The starting design is an 88-residue minibinder that lays two helices and their connecting loop against a Mov34/MPN/PAD-1 family protein from Planctomycetes bacterium Pla163. All structures and outcomes here come from computation, not measurement.

Target sequence: MDNRTVQIEIDPDQLARAIERSAAELPNEACGLLLGTDHGDGRVVVERVEPTRNATREPAADTFEVHPEDFVRLDGLARELGLDVVGVWHSHPDSAAIPSRTDTERAWPGWSYLIVGRAAHSDVHARSWRLDATARFAEERLLAPRGAVAVAS

Starting binder: LDREEVRRARRNLERSFREFVELSKYGSLSRRNRKRIIAALLQYALYVLANVETEEEREDLRRIAKEIFRVGREEFGGEIPELRRLAR

Binder helix 1 follows the target's T104–W108 stretch and reaches its P68 and F71. The binder's loop rests on target F71, V72 and D75, while helix 2 runs from target D84 past W108 and P109 to A133. This design is the current lead at the outset.

Predicted binding verdict, S16T in the binder: greatly worsened. Either side chain at this helix 1 position packs on target W108, but binder N12 loses its hydrogen bond to the target's T104 backbone, and binder E19 its salt bridge to target R106. Threonine's extra methyl may crowd the spot and shift the helix.

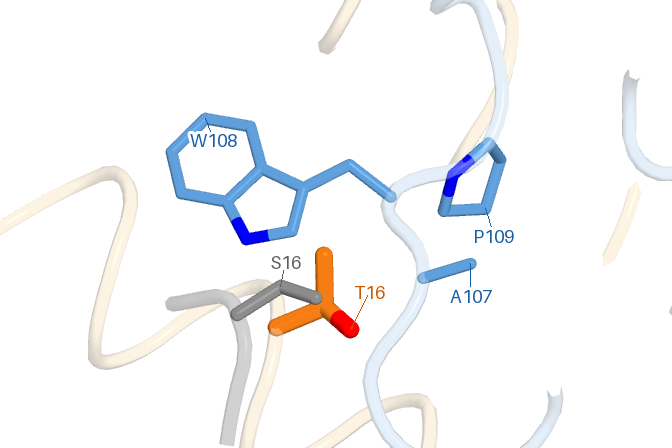
S16T beside target A107, W108 and P109, with the old side chain gray, the new one orange and target residues blue. Each close-up shows one of several predicted models, with close polar atoms joined by dashes; the text follows the consensus of the predictions, so the two can differ.

The predicted effect of Y26V+N33F+L42V on binding, judged against the current lead, is an improvement. In helix 2, N33 hydrogen-bonds to target D75; F33 gives up that bond and packs on target F71, D75, V85, W108 and W111. V26 keeps the tyrosine's contact with target P68 and adds V72, while position 42 makes no steady contact. Filling a largely hydrophobic pocket with a ring is a plausible explanation, though no edit is isolated. This design becomes the current lead.

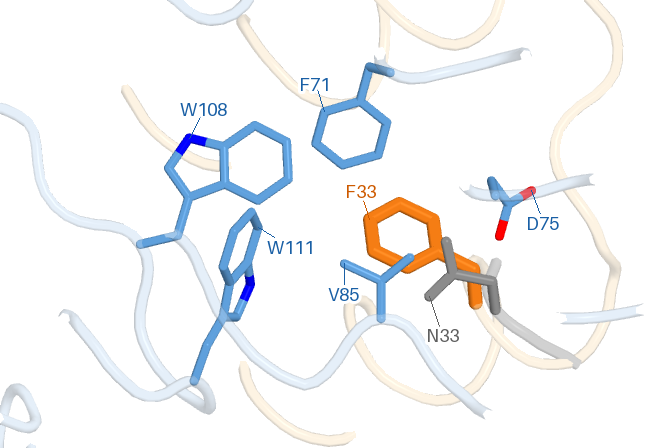
N33F among target F71, D75, V85, W108 and W111.

Looking at L1I+L29V+R32F, the predicted verdict is strongly unfavorable. In the loop, the shorter V29 only grazes target F71, V72 and D75, where leucine packs. F32 lies against target D84 but cannot replace arginine's salt bridge, and I1 largely loses contact with target T134. Any of these losses could contribute.

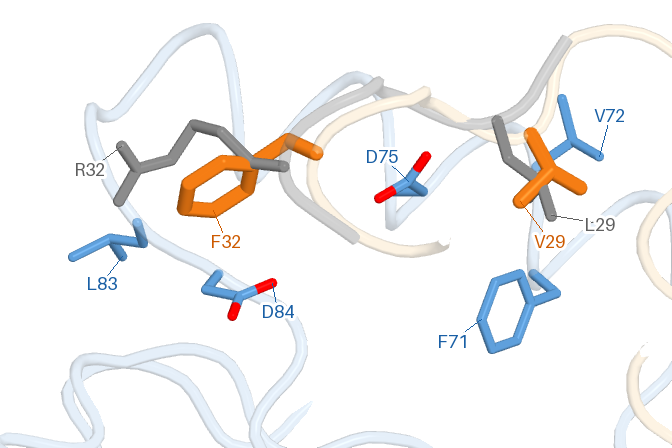
L29V and R32F near target F71, V72, D75, L83 and D84.

Carrying A40P, the binder is predicted to bind better than the current lead. Alanine and proline alike only brush target P109 and G110. The gains appear a turn earlier in helix 2, where binder R36 adds hydrogen bonds to the target backbone at V85 and V86 and a backbone-mediated one with W111, although some packing is lost elsewhere. Proline may bend the helix in a way that seats the arginine better. The edit is carried forward.

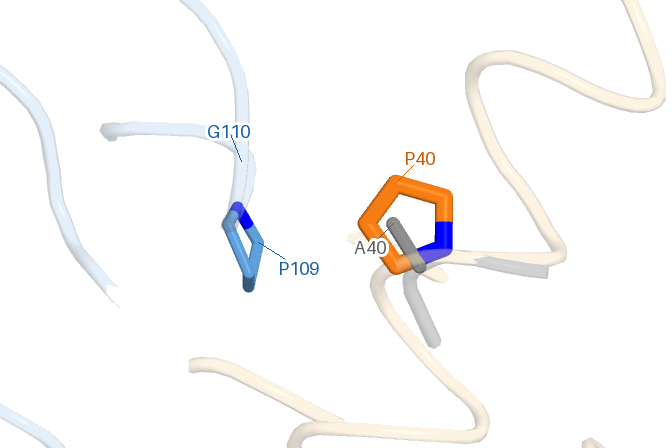
A40P next to target P109 and G110.

Predicted verdict for L29E: much worsened. Leucine packs on target V72, whereas glutamate makes only glancing contact with V72 and D75. Binder L23 also loses target P68, and binder R36 its bond to target V86. An acid is probably a poor substitute beside a hydrophobic side chain and another acid.

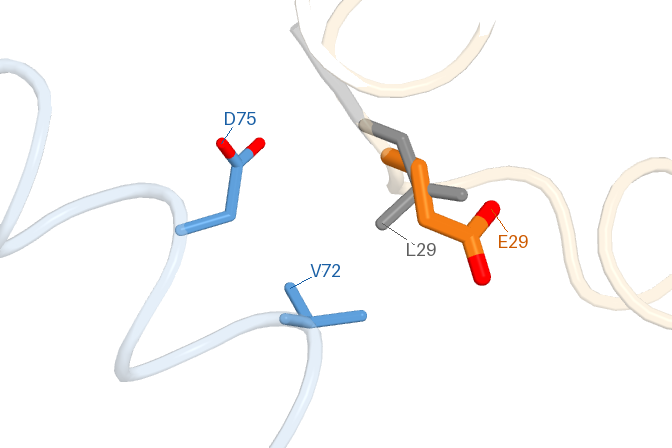
L29E near target V72 and D75.

The computed effect of S28P on binding is neutral. Serine and proline both stay at the fringe of target V72 and D75, so this loop position seems to have little to gain or lose. The current lead stands.

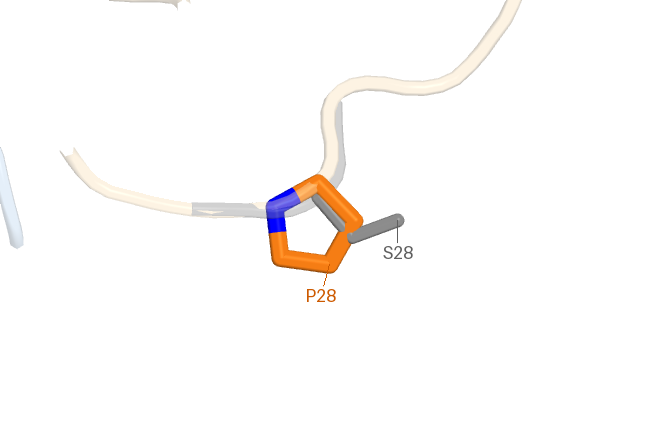
S28P, with no target residue close enough to be drawn.

For R11K+S16T+L29R, the predicted verdict is strongly unfavorable. No reliable bound arrangement emerges, so the new contacts are unknown. In the current lead, binder R11 forms a salt bridge with target E105, and binder L29 packs on target V72. The design repeats S16T, costly alone earlier, and again puts a charge at 29, so it says little about the lysine.

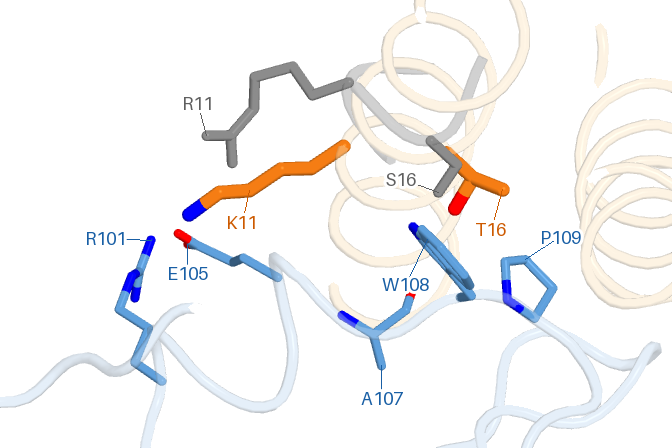
S16T and R11K laid onto the earlier design's pose, near target R101, E105, A107, W108 and P109.

Carrying Y47K, the binder is essentially unchanged in predicted binding. Tyrosine in helix 2 packs on target A133 and T134; lysine keeps A133, presumably through its aliphatic stem. The ring appears dispensable, but the edit is not adopted.

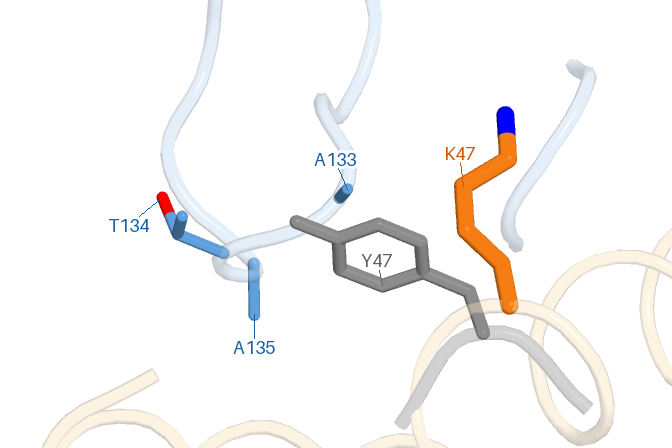
Y47K beside target A133, T134 and A135.

Predicted binding verdict, N12Y+E19S+L23Y+P40V: sharply worsened. The model cannot place this binder with confidence. The edits replace N12, which bonds to the target backbone at E105 and A107; E19, which bonds to target W108; L23, which packs on target P68 and F71; and the helpful proline. The damage cannot be assigned among them.

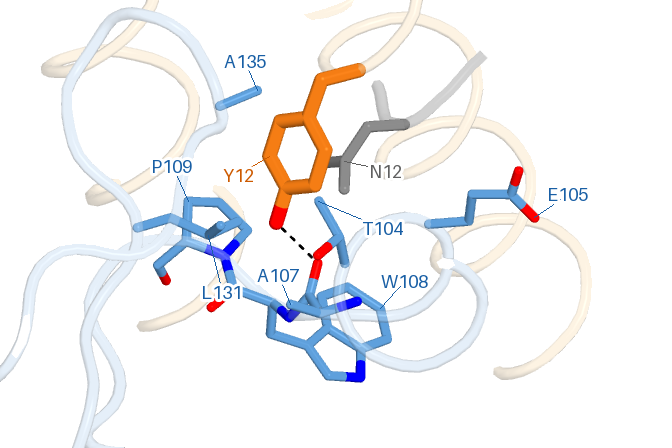
N12Y amid target T104, E105, A107, W108, P109, L131 and A135.

The predicted effect of E19L, judged against the current lead, is a reduction in binding. Glutamate both packs on target W108 and hydrogen-bonds to it, while leucine only packs. Binder R36 also loses its bond to target V86. This suggests that the tryptophan's ring NH is better served by an acceptor than by more hydrophobic surface.

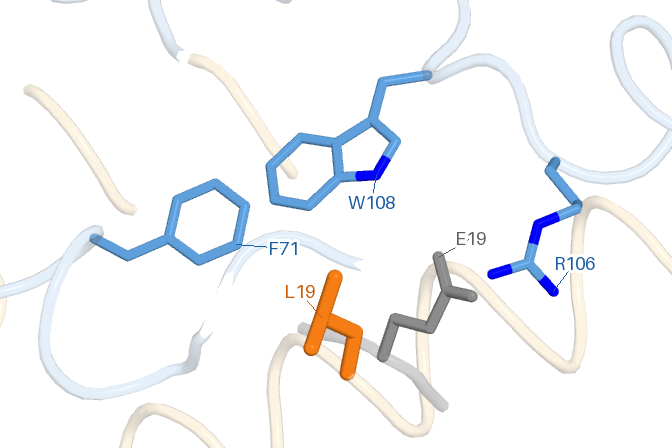
E19L near target F71, R106 and W108.

Looking at N12D+R15F+L29F+P40D, the predicted verdict is very unfavorable. No trustworthy pose is available to explain it. In the current lead, N12 bonds to the target backbone, R15 packs on target R106, L29 packs on target V72, and P40 lies near target P109. Aspartate lacks asparagine's side-chain donor, and a charge may fit poorly at 40, but both explanations are conjecture.

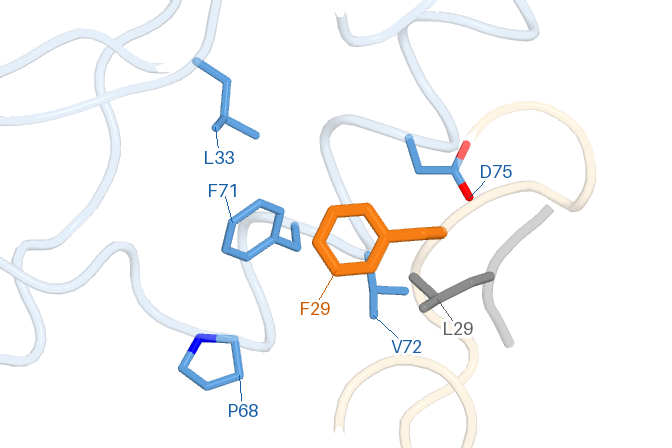
L29F laid onto the earlier design's pose, near target L33, P68, F71, V72 and D75.

Carrying L23Y+R32N+R36N+Y47H, the binder is impaired in predicted binding. N32 reduces the salt bridge with target D84 to a hydrogen bond. N36 keeps the backbone-mediated bond with target W111 but loses those to V85 and V86. Y23 keeps target F71 and trades P68 for W108, while H47 keeps only target A133. The lost reach and charge of the arginines are plausible causes.

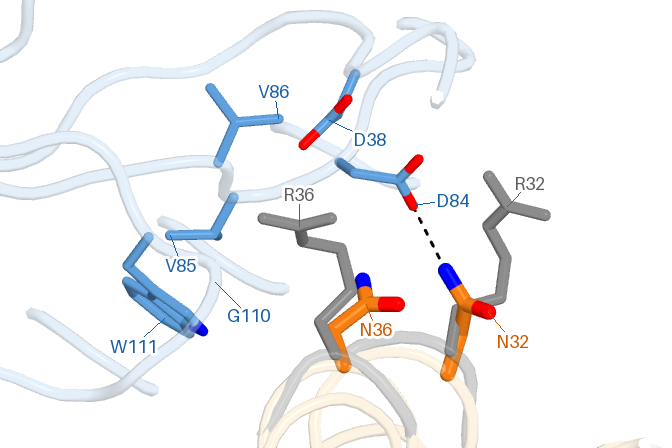
R36N and R32N near target D38, D84, V85, V86, G110 and W111.

Predicted verdict for S28P+Y44M+L46A+E59R: improved. In helix 2, M44 keeps the tyrosine's packing on target P109, A133 and A135 but releases L131. Binder R8 gains a hydrogen bond to target T134, binder N12 packs on target A135, and binder P40 settles onto target P109. A slimmer, flexible methionine may let both helices fit more closely. S28P was neutral alone, and positions 46 and 59 make no steady contact, though indirect effects remain possible. All these edits enter the current lead.

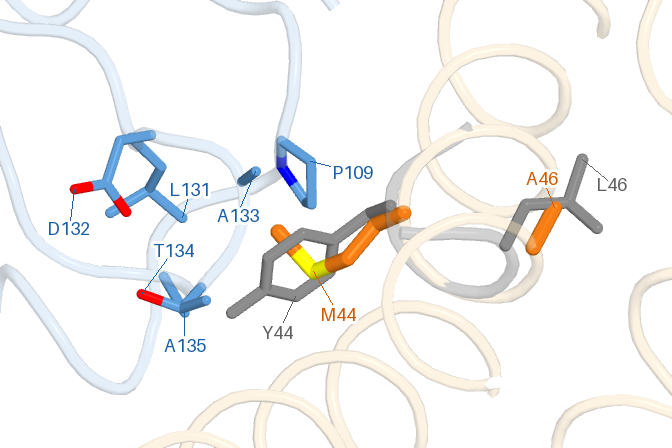
Y44M and L46A near target P109, L131, D132, A133, T134 and A135.

The computed effect of S16F+R36I+P40I on binding is a large reduction. F16 gains packing on target R106 and W108, but I36 keeps only a contact with target D84, losing arginine's salt bridge to D38 and its network of backbone bonds. I40 keeps target P109 and loses G110. The added hydrophobic contact apparently cannot make up for those losses.

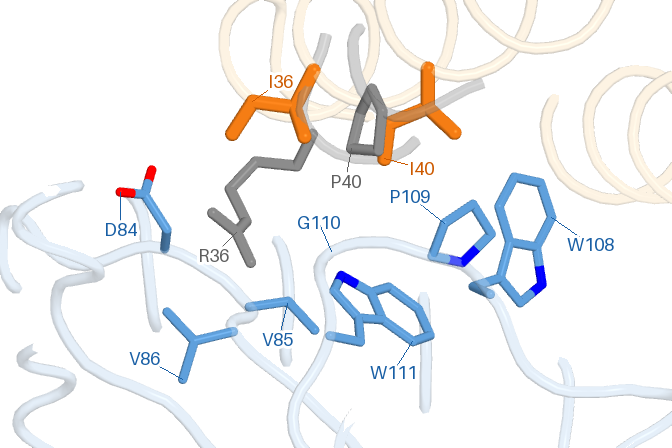
R36I and P40I near target D84, V85, V86, W108, P109, G110 and W111.

For R8Q+A9G+F33M+I37D, the predicted verdict is strongly unfavorable. The binder finds no dependable placement. In the current lead, R8 and A9 engage target T134, F33 occupies the pocket by target F71 and W111, and I37 packs on target W108. Removing the ring and putting an acid against tryptophan could both hurt, and glycine may loosen helix 1.

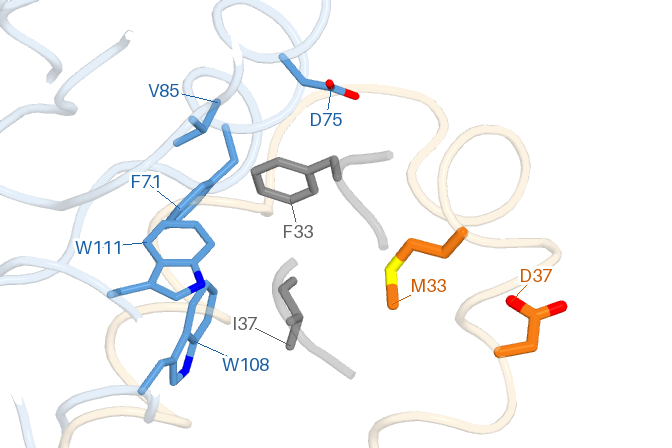
F33M and I37D laid onto the earlier design's pose, near target F71, D75, V85, W108 and W111.

The best design overall carries Y26V+S28P+N33F+A40P+L42V+Y44M+L46A+E59R. Its modelled interface is confident, and it is predicted to bind far better than the start.

Final binder: LDREEVRRARRNLERSFREFVELSKVGPLSRRFRKRIIAPLVQMAAYVLANVETEEERRDLRRIAKEIFRVGREEFGGEIPELRRLAR

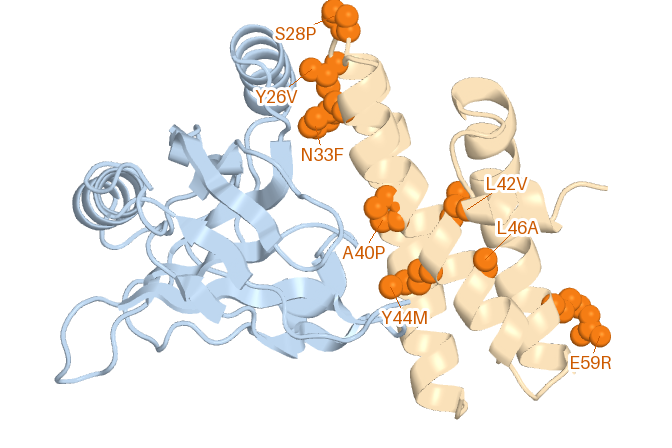
The whole final complex, with the target pale blue, the binder pale orange and side chains that differ from the start as orange spheres.

The predictions favor a hydrophobic center held by well-placed polar contacts. Single edits give the clearest guidance: proline at binder position 40 near target P109 and G110, leucine at 29 on target V72, serine over threonine at 16, and glutamate at 19 to bond with target W108.

Grouped edits suggest, less firmly, phenylalanine at binder position 33 between target F71, V85 and W111, and arginines at 32 and 36 for the target's acids and exposed backbone. They also point to asparagine at 12 for the target's A107 backbone, and aliphatic side chains at 23, 26, 37 and 44. Binder positions 28 and 47 tolerate the changes tried. The predictions argue against charge at 29, extra bulk at 16, and trading the bonds made by binder E19 or R36 for hydrophobic packing alone.